# Reading nanobody mutations against a DUF4911 protein

The target is a bacterial DUF4911 domain-containing protein: MNHQIPEKMTRMVFKVERKNINYIRNTLESYDGMALVRTLDPYKGLIEVYISPGCEKFIEELIEDLKNREGISFSKNDG

The starting binder is a nanobody: QWQLVESGGGLVQAGGSLRLSCTASGFTVSTNNMGWYRQTAGNEREWVAFILIKGSLYYADSVKGRFTISRDNAKNTVYLQMNSLKPEDTAVYYCATKLRGYVSSLSWGQGTPVTVSS

Predicted complex (target, then binder):
């Protein structure tokens, strides 16, 4: 990949239930400066999570907490 | 009703150490992701350190190697050990968590001020 493109943020794509999109965004973004959530397709439940450098493992564990403790479904989507 | 109470802040010379405490009531620290933020006048709060439910520890690059977050579940308390303090660490330090069932931003304590003089 081209090192000149800003690689400052990691991008992950998930399929989630539509009803949870706002909750997921509010939860992940409440940790100021760590992540930004964009909705790719609200009807299909596709969201992008942009993660600040050094916050990747933290955000991934936070997502696992949403899955395991709150029962929120995330399907990883590379696309 | 929940409460977060930070303590341990104060004035310290550069190179010195402080230990901040955050005691929770109304919920348990072991079942919530707990962290520390700091804020200087005129700036947004920046995250400093987090301890997650499973015990994983996370630090901002600016404090890595100098600060240590820990918790004592029996005392329902989270600590921030701050070593090798710099004037740039001067801020109000806040204990924070995202409580389940709240739809808004993080829940915060009142903060404890830290001043590092050169």

The site is mostly helical. One stretch of the target presents Y23, N26, T27 and S30, followed by a loop carrying Y31, D32 and M34. Another mixes hydrophobic F58, L62 and L66 with charged K57, E61, D65, R69 and E70.

All structures and outcomes here are computed predictions, and experiments might show something different. Numbering runs sequentially along each chain and follows no antibody scheme. Each round mutates the best design so far, beginning with a nanobody that cannot be placed reliably on the target.

1. Predicted binding change for N33->L/K98->R: a decrease. The binder trades a polar amide in CDR1 for a hydrophobic side chain, and a CDR3 lysine for a bulkier positive group. Neither version has a dependable pose, so contacts cannot explain the result. The starting design stays.

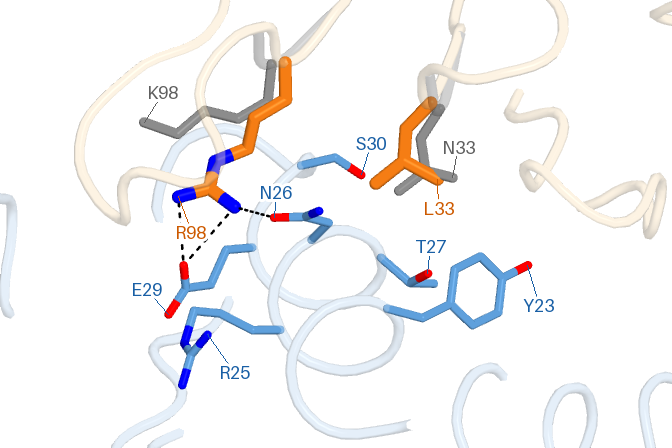
N33->L/K98->R near target Y23, N26, T27 and S30, with old side chains in gray, new ones in orange and target residues in blue. Throughout, dashed lines are the polar contacts of just the one model drawn; only those that persist from model to model count as bonds in the text.

2. Relative to the best design so far, T31->Y is expected to be detrimental to binding. A large aromatic ring replaces a small threonine in CDR1. The binder's placement is uncertain before and after, which leaves the cause open, and the threonine is kept.

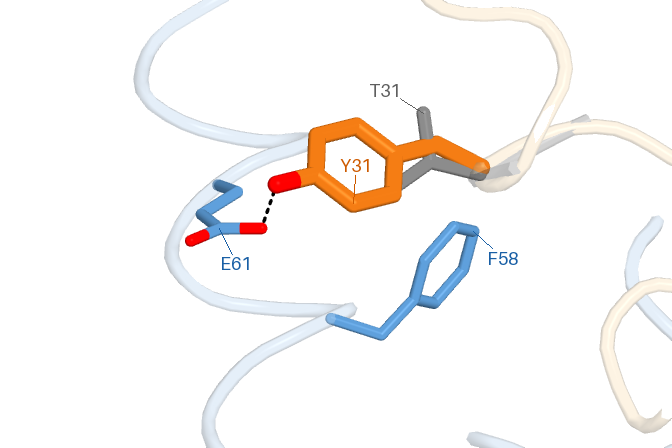
Binder T31->Y with target F58 and E61.

3. In the computational screen, N33->Y/L106->N is predicted to weaken binding. CDR1 gains a ring while CDR3 exchanges a hydrophobic side chain for an amide. There is still no trustworthy interface to interpret, and both mutations are dropped.

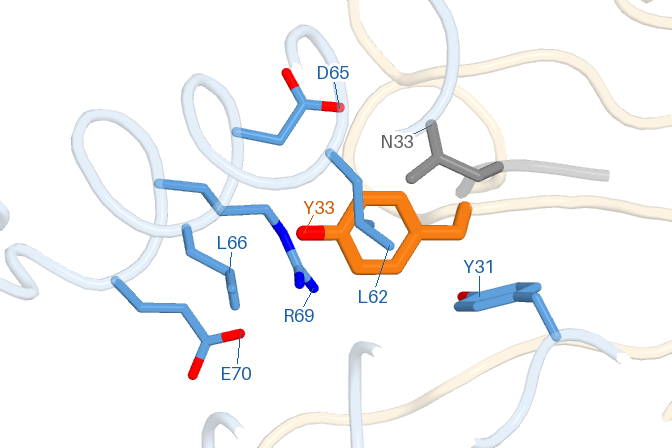
Binder N33->Y among target Y31, L62, D65 and R69.

4. Binding is evaluated for L52->F, which is predicted to help. The binder now settles into a defined pose, with its new CDR2 phenylalanine resting against target F58, E61 and L62. A broad ring plausibly covers this largely hydrophobic patch better than leucine does. This variant becomes the best design so far.

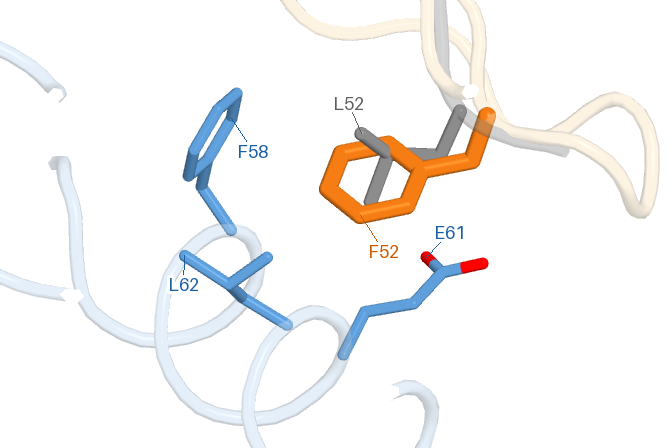
Binder L52->F beside target F58, E61 and L62.

5. The predicted effect of V103->N/S104->G on binding is strongly favorable. In CDR3, V103 has no lasting contact, whereas N103 makes a backbone hydrogen bond with target N26. Binder S104 leans on N26, while glycine only grazes that helix. Elsewhere, binder Y37 gains a hydrogen bond to the backbone of target S30, and binder K98 gains one to target T27. Binder R100 loses both a hydrogen bond and a like-charge encounter with target R69, and binder Y58 stops packing against target E61. Glycine may let the loop seat better, though the two mutations share the credit. Both are carried forward.

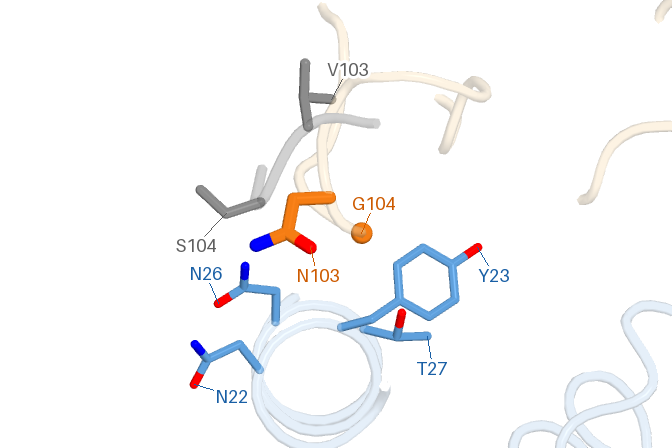
Binder V103->N/S104->G with target N22, Y23, N26 and T27.

6. Predicted binding change for I53->V/S105->Q: an increase. The smaller valine in CDR2 keeps isoleucine's contact with target R69, and the longer glutamine in CDR3 lies against target N26, which serine only brushes. Binder T31 adds a backbone hydrogen bond to R69, binder F52 and Y58 reach target D65 and E61 respectively, and binder K98 no longer sits near R69's like charge. The fit seems to improve across the site, and both mutations join the best design so far.

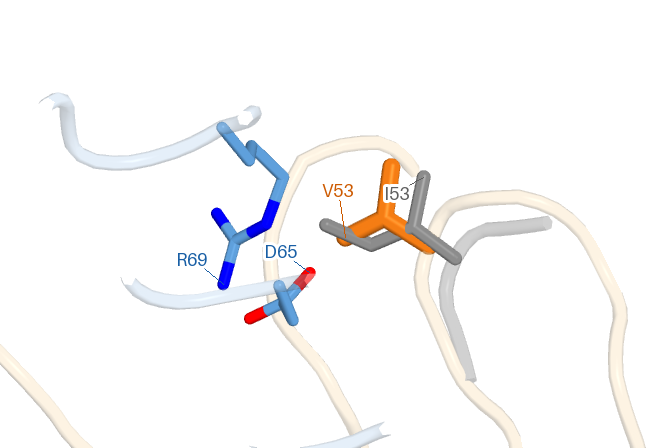
Binder I53->V near target D65 and R69.

7. Compared with the best design so far, F52->K/N103->I is expected to be highly detrimental to binding. The binder gives up the ring that covers target F58, E61, L62 and D65, along with the asparagine next to target N26, and can no longer be placed with confidence. Putting a charge on a hydrophobic patch is a plausible cause, although the isoleucine may contribute. Neither is kept.

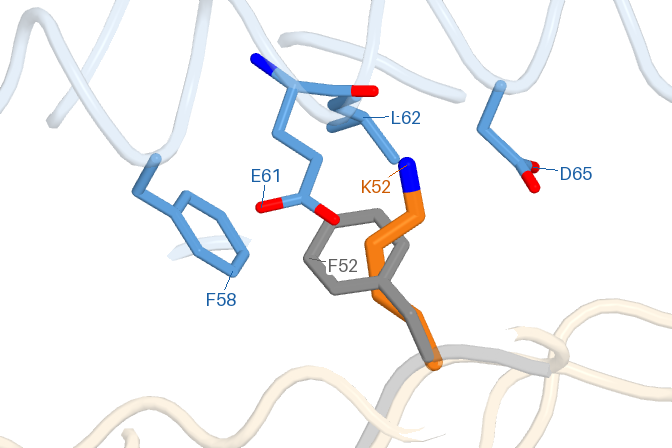
Binder F52->K with target F58, E61, L62 and D65.

8. The screen predicts that G104->L greatly weakens binding. Leucine packs against target Y23 and N26 and makes a backbone hydrogen bond to N26, where glycine hardly makes contact. However, binder K98 loses its hydrogen bonds to target Y23 and T27 and its salt bridge to target E70. Bulk here appears to buy local contact at the expense of a more valuable polar network, so glycine stays.

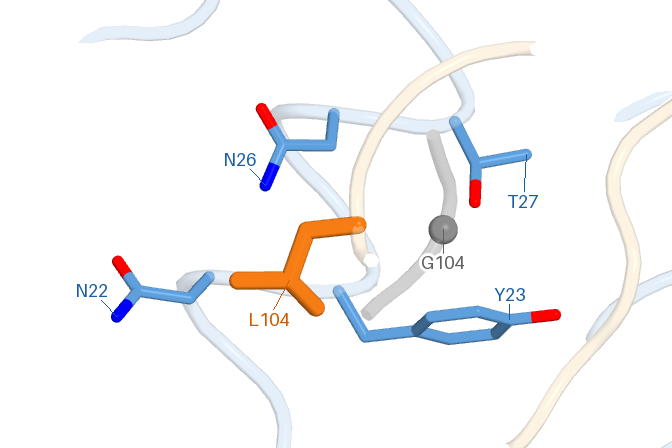
Binder G104->L beside target N22, Y23, N26 and T27.

9. Binding is modelled for T31->R/V53->K, which hurts it badly. Binder T31's backbone hydrogen bond to target R69 gives way to a glancing contact, while K53 lies against R69 as valine does. Binder K98 ends up near R69 too and loses its bond to target T27. Crowding positive charges around an arginine is probably unfavorable, and the pair is discarded.

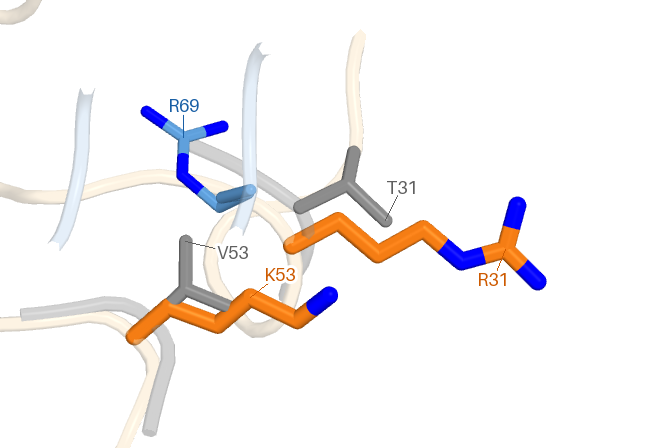
Binder T31->R/V53->K around target R69.

10. The computed effect of F52->E/Y58->D on binding is severely detrimental. These two CDR2 rings together cover target K57, F58, E61, L62 and D65. With acids in their place, no reliable pose remains. Lost packing and repulsion from target E61 and D65 are both reasonable explanations. The rings stay.

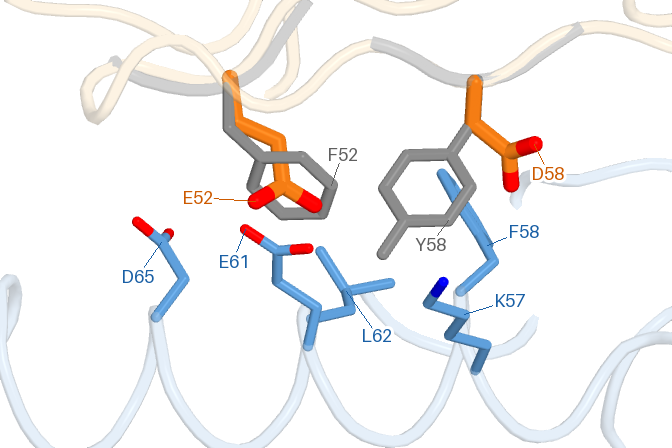
Binder F52->E/Y58->D with target K57, F58, E61, L62 and D65.

11. Predicted binding change for F50->N/L106->D: a large decrease. Binder F50, in CDR2, spans target Y31 and F58, but asparagine reaches only F58. In CDR3, aspartate gives up leucine's contact with target S30. The binder's framework Y37 also loses its hold on target S30 and Y31. This area seems to prefer larger or less polar side chains, and neither mutation is retained.

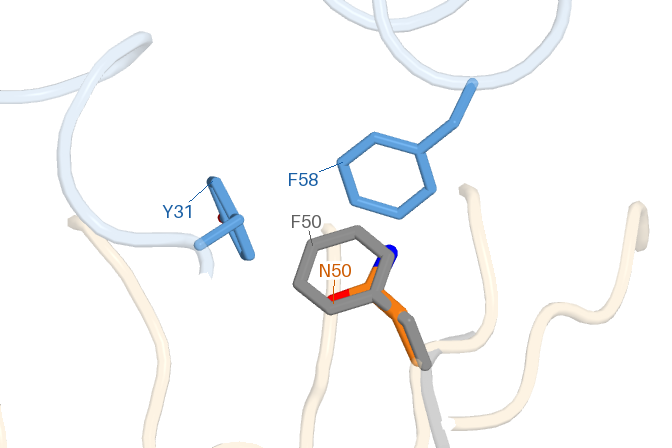
Binder F50->N near target Y31 and F58.

12. Against the best design so far, K54->E/Y58->P is expected to be very harmful to binding. Binder K54 forms a salt bridge with target E61, whereas glutamate sits close to the like charge of target D65. Proline still touches target F58 but lacks tyrosine's packing against target K57 and E61 and its hydrogen bond to E61. Both CDR2 changes plausibly spoil the match to this acidic helix, and both are dropped.

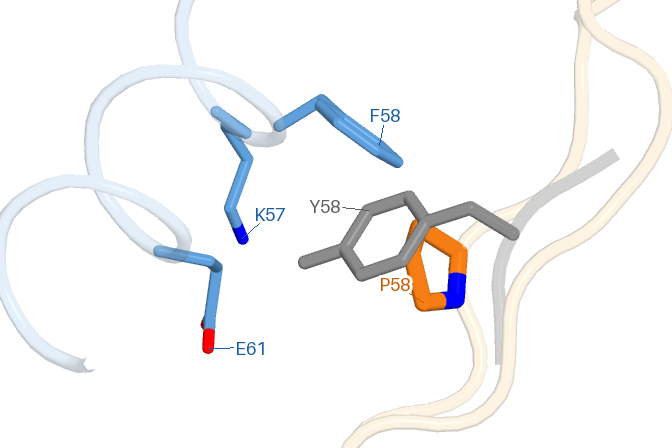
Binder Y58->P with target K57, F58 and E61.

13. In the screen, K54->R/K98->E is predicted to weaken binding sharply. Arginine preserves the salt bridge to target E61. Glutamate at binder position 98 hydrogen bonds to target T27 and Y31, but loses lysine's contacts with target Y23 and its salt bridge to E70. The charge reversal looks the likelier cause, though it is not tested alone. Both lysines remain.

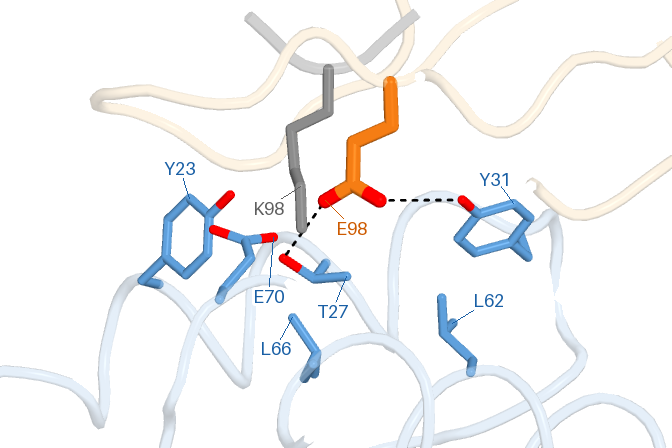
Binder K98->E among target Y23, T27, Y31 and E70.

14. Binding is evaluated for N33->Q/Y58->F, which is predicted to hurt it substantially. Glutamine keeps asparagine's hydrogen bond to target D65. Phenylalanine keeps tyrosine's packing but has no hydroxyl to offer target E61. Binder F52 also loses contact with target D65, and binder K98 loses its bond to target T27. The missing hydroxyl or the longer amide may shift the interface, and the pair is set aside.

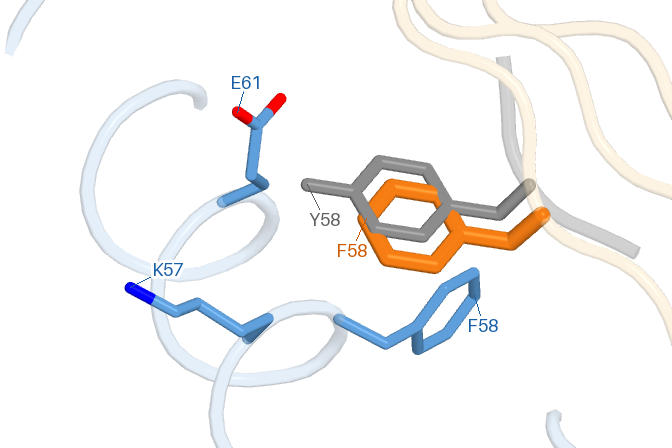
Binder Y58->F beside target K57, F58 and E61.

15. The modelled effect of N103->G/G104->A on binding is strongly detrimental. Binder position 103 loses its backbone hydrogen bond to target N26 and only skims target Y23, while alanine adds packing against both. The bonds from binder Y37 to target S30 and from binder K98 to target T27 disappear. Moving the glycine by one place may reshape the loop, and the best design so far is unchanged.

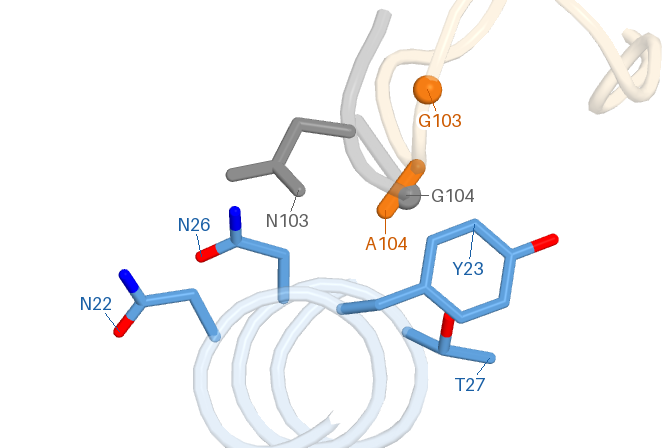
Binder N103->G/G104->A with target N22, Y23, N26 and T27.

16. Predicted binding change for F50->N/F52->Y: a steep decrease. Asparagine again fails to reach target Y31. Tyrosine keeps most of phenylalanine's packing, apart from target D65, and adds hydrogen bonds to the backbone of target F58 and L62. Since F50->N also appears in round 11's large loss, tyrosine's own effect is unclear. Both phenylalanines stay.

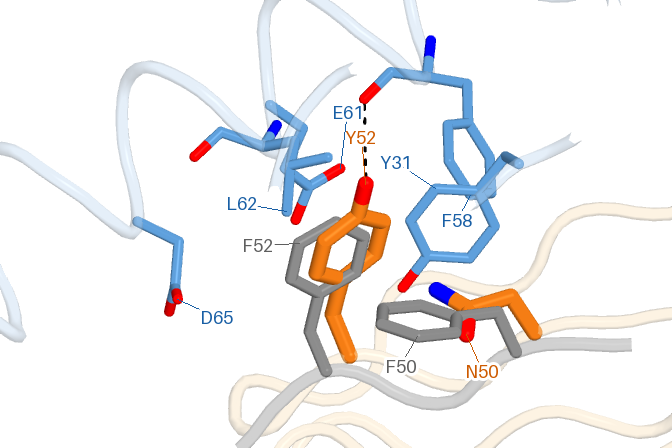
Binder F50->N/F52->Y near target Y31, F58, E61, L62 and D65.

17. Relative to the best design so far, R100->K/N103->V is expected to be detrimental to binding. In CDR3, lysine rests on target E70 where arginine has no steady partner, and valine replaces the backbone hydrogen bond to target N26 with packing against Y23 and N26. Binder K98 switches a hydrogen bond from target Y23 to N26, while binder Y37 loses its contacts with target S30 and Y31. The gains apparently fail to cover the losses, and the pair is dropped.

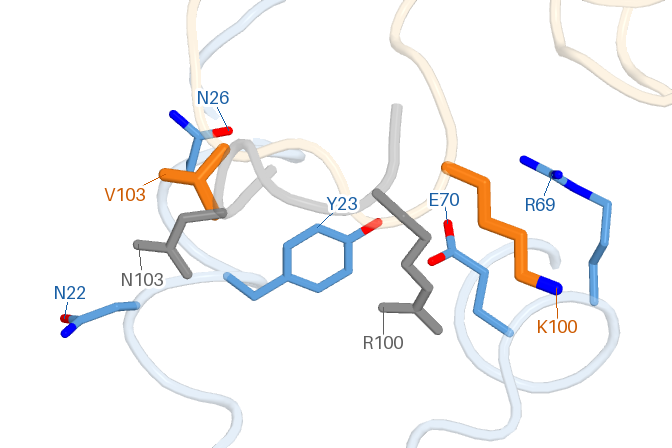
Binder R100->K/N103->V with target Y23, N26, R69 and E70.

18. The screen predicts that N33->G/G104->A greatly weakens binding. Glycine in CDR1 removes the hydrogen bond to target D65. Alanine presses against target Y23, N26 and T27, which glycine only grazes, and binder Q105 loses its contact with N26. Either the missing amide or the added methyl could be responsible, and neither mutation is kept.

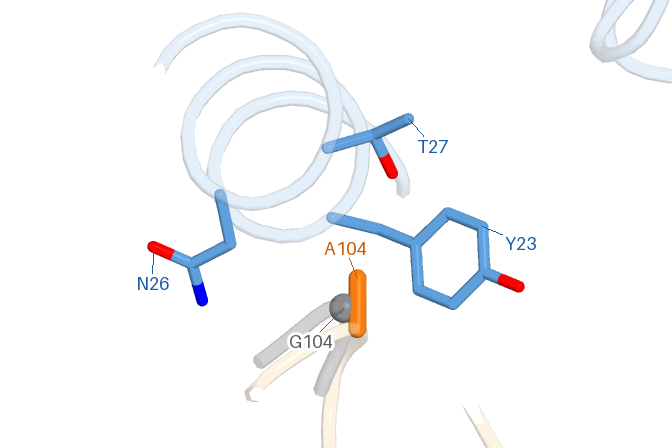
Binder G104->A beside target Y23, N26 and T27.

The best design overall comes from round 6 and carries L52->F/I53->V/V103->N/S104->G/S105->Q. It has a confidently modelled interface and is predicted to bind far better than the start.

Its sequence is: QWQLVESGGGLVQAGGSLRLSCTASGFTVSTNNMGWYRQTAGNEREWVAFIFVKGSLYYADSVKGRFTISRDNAKNTVYLQMNSLKPEDTAVYYCATKLRGYNGQLSWGQGTPVTVSS

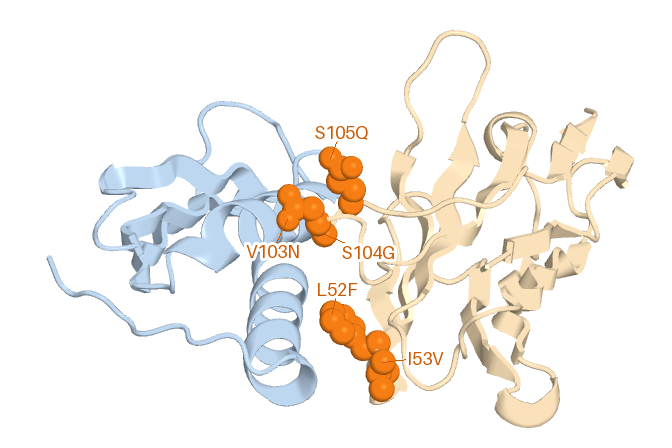
The final complex, with the target in pale blue, the binder in pale orange and side chains that differ from the start as orange spheres.

The predictions favor an aromatic CDR2 over the target's hydrophobic patch. Binder F52 on target F58 and L62 has the most direct support, with binder F50 and Y58 packing alongside. Around these rings, they favor partners for the target's acids: binder K54, S56 and Y58 for E61, binder N33 for D65, and binder K98 for E70. Most of these preferences are inferred from contacts and paired mutations.

In CDR3, they favor glycine at 104, flanked by N103 and Q105 against target N26, with L106 on target S30. This arrangement lets binder K98 hydrogen bond to target Y23 and T27, while framework Y37 and W47 engage the target from S30 to M34. The predictions argue against bulk at binder position 104, charged or small polar replacements for the CDR2 rings, acids at 54 or 98, and extra positive charge near target R69. New local contacts tend not to pay when they cost the hydrogen bonds of binder K98 or Y37.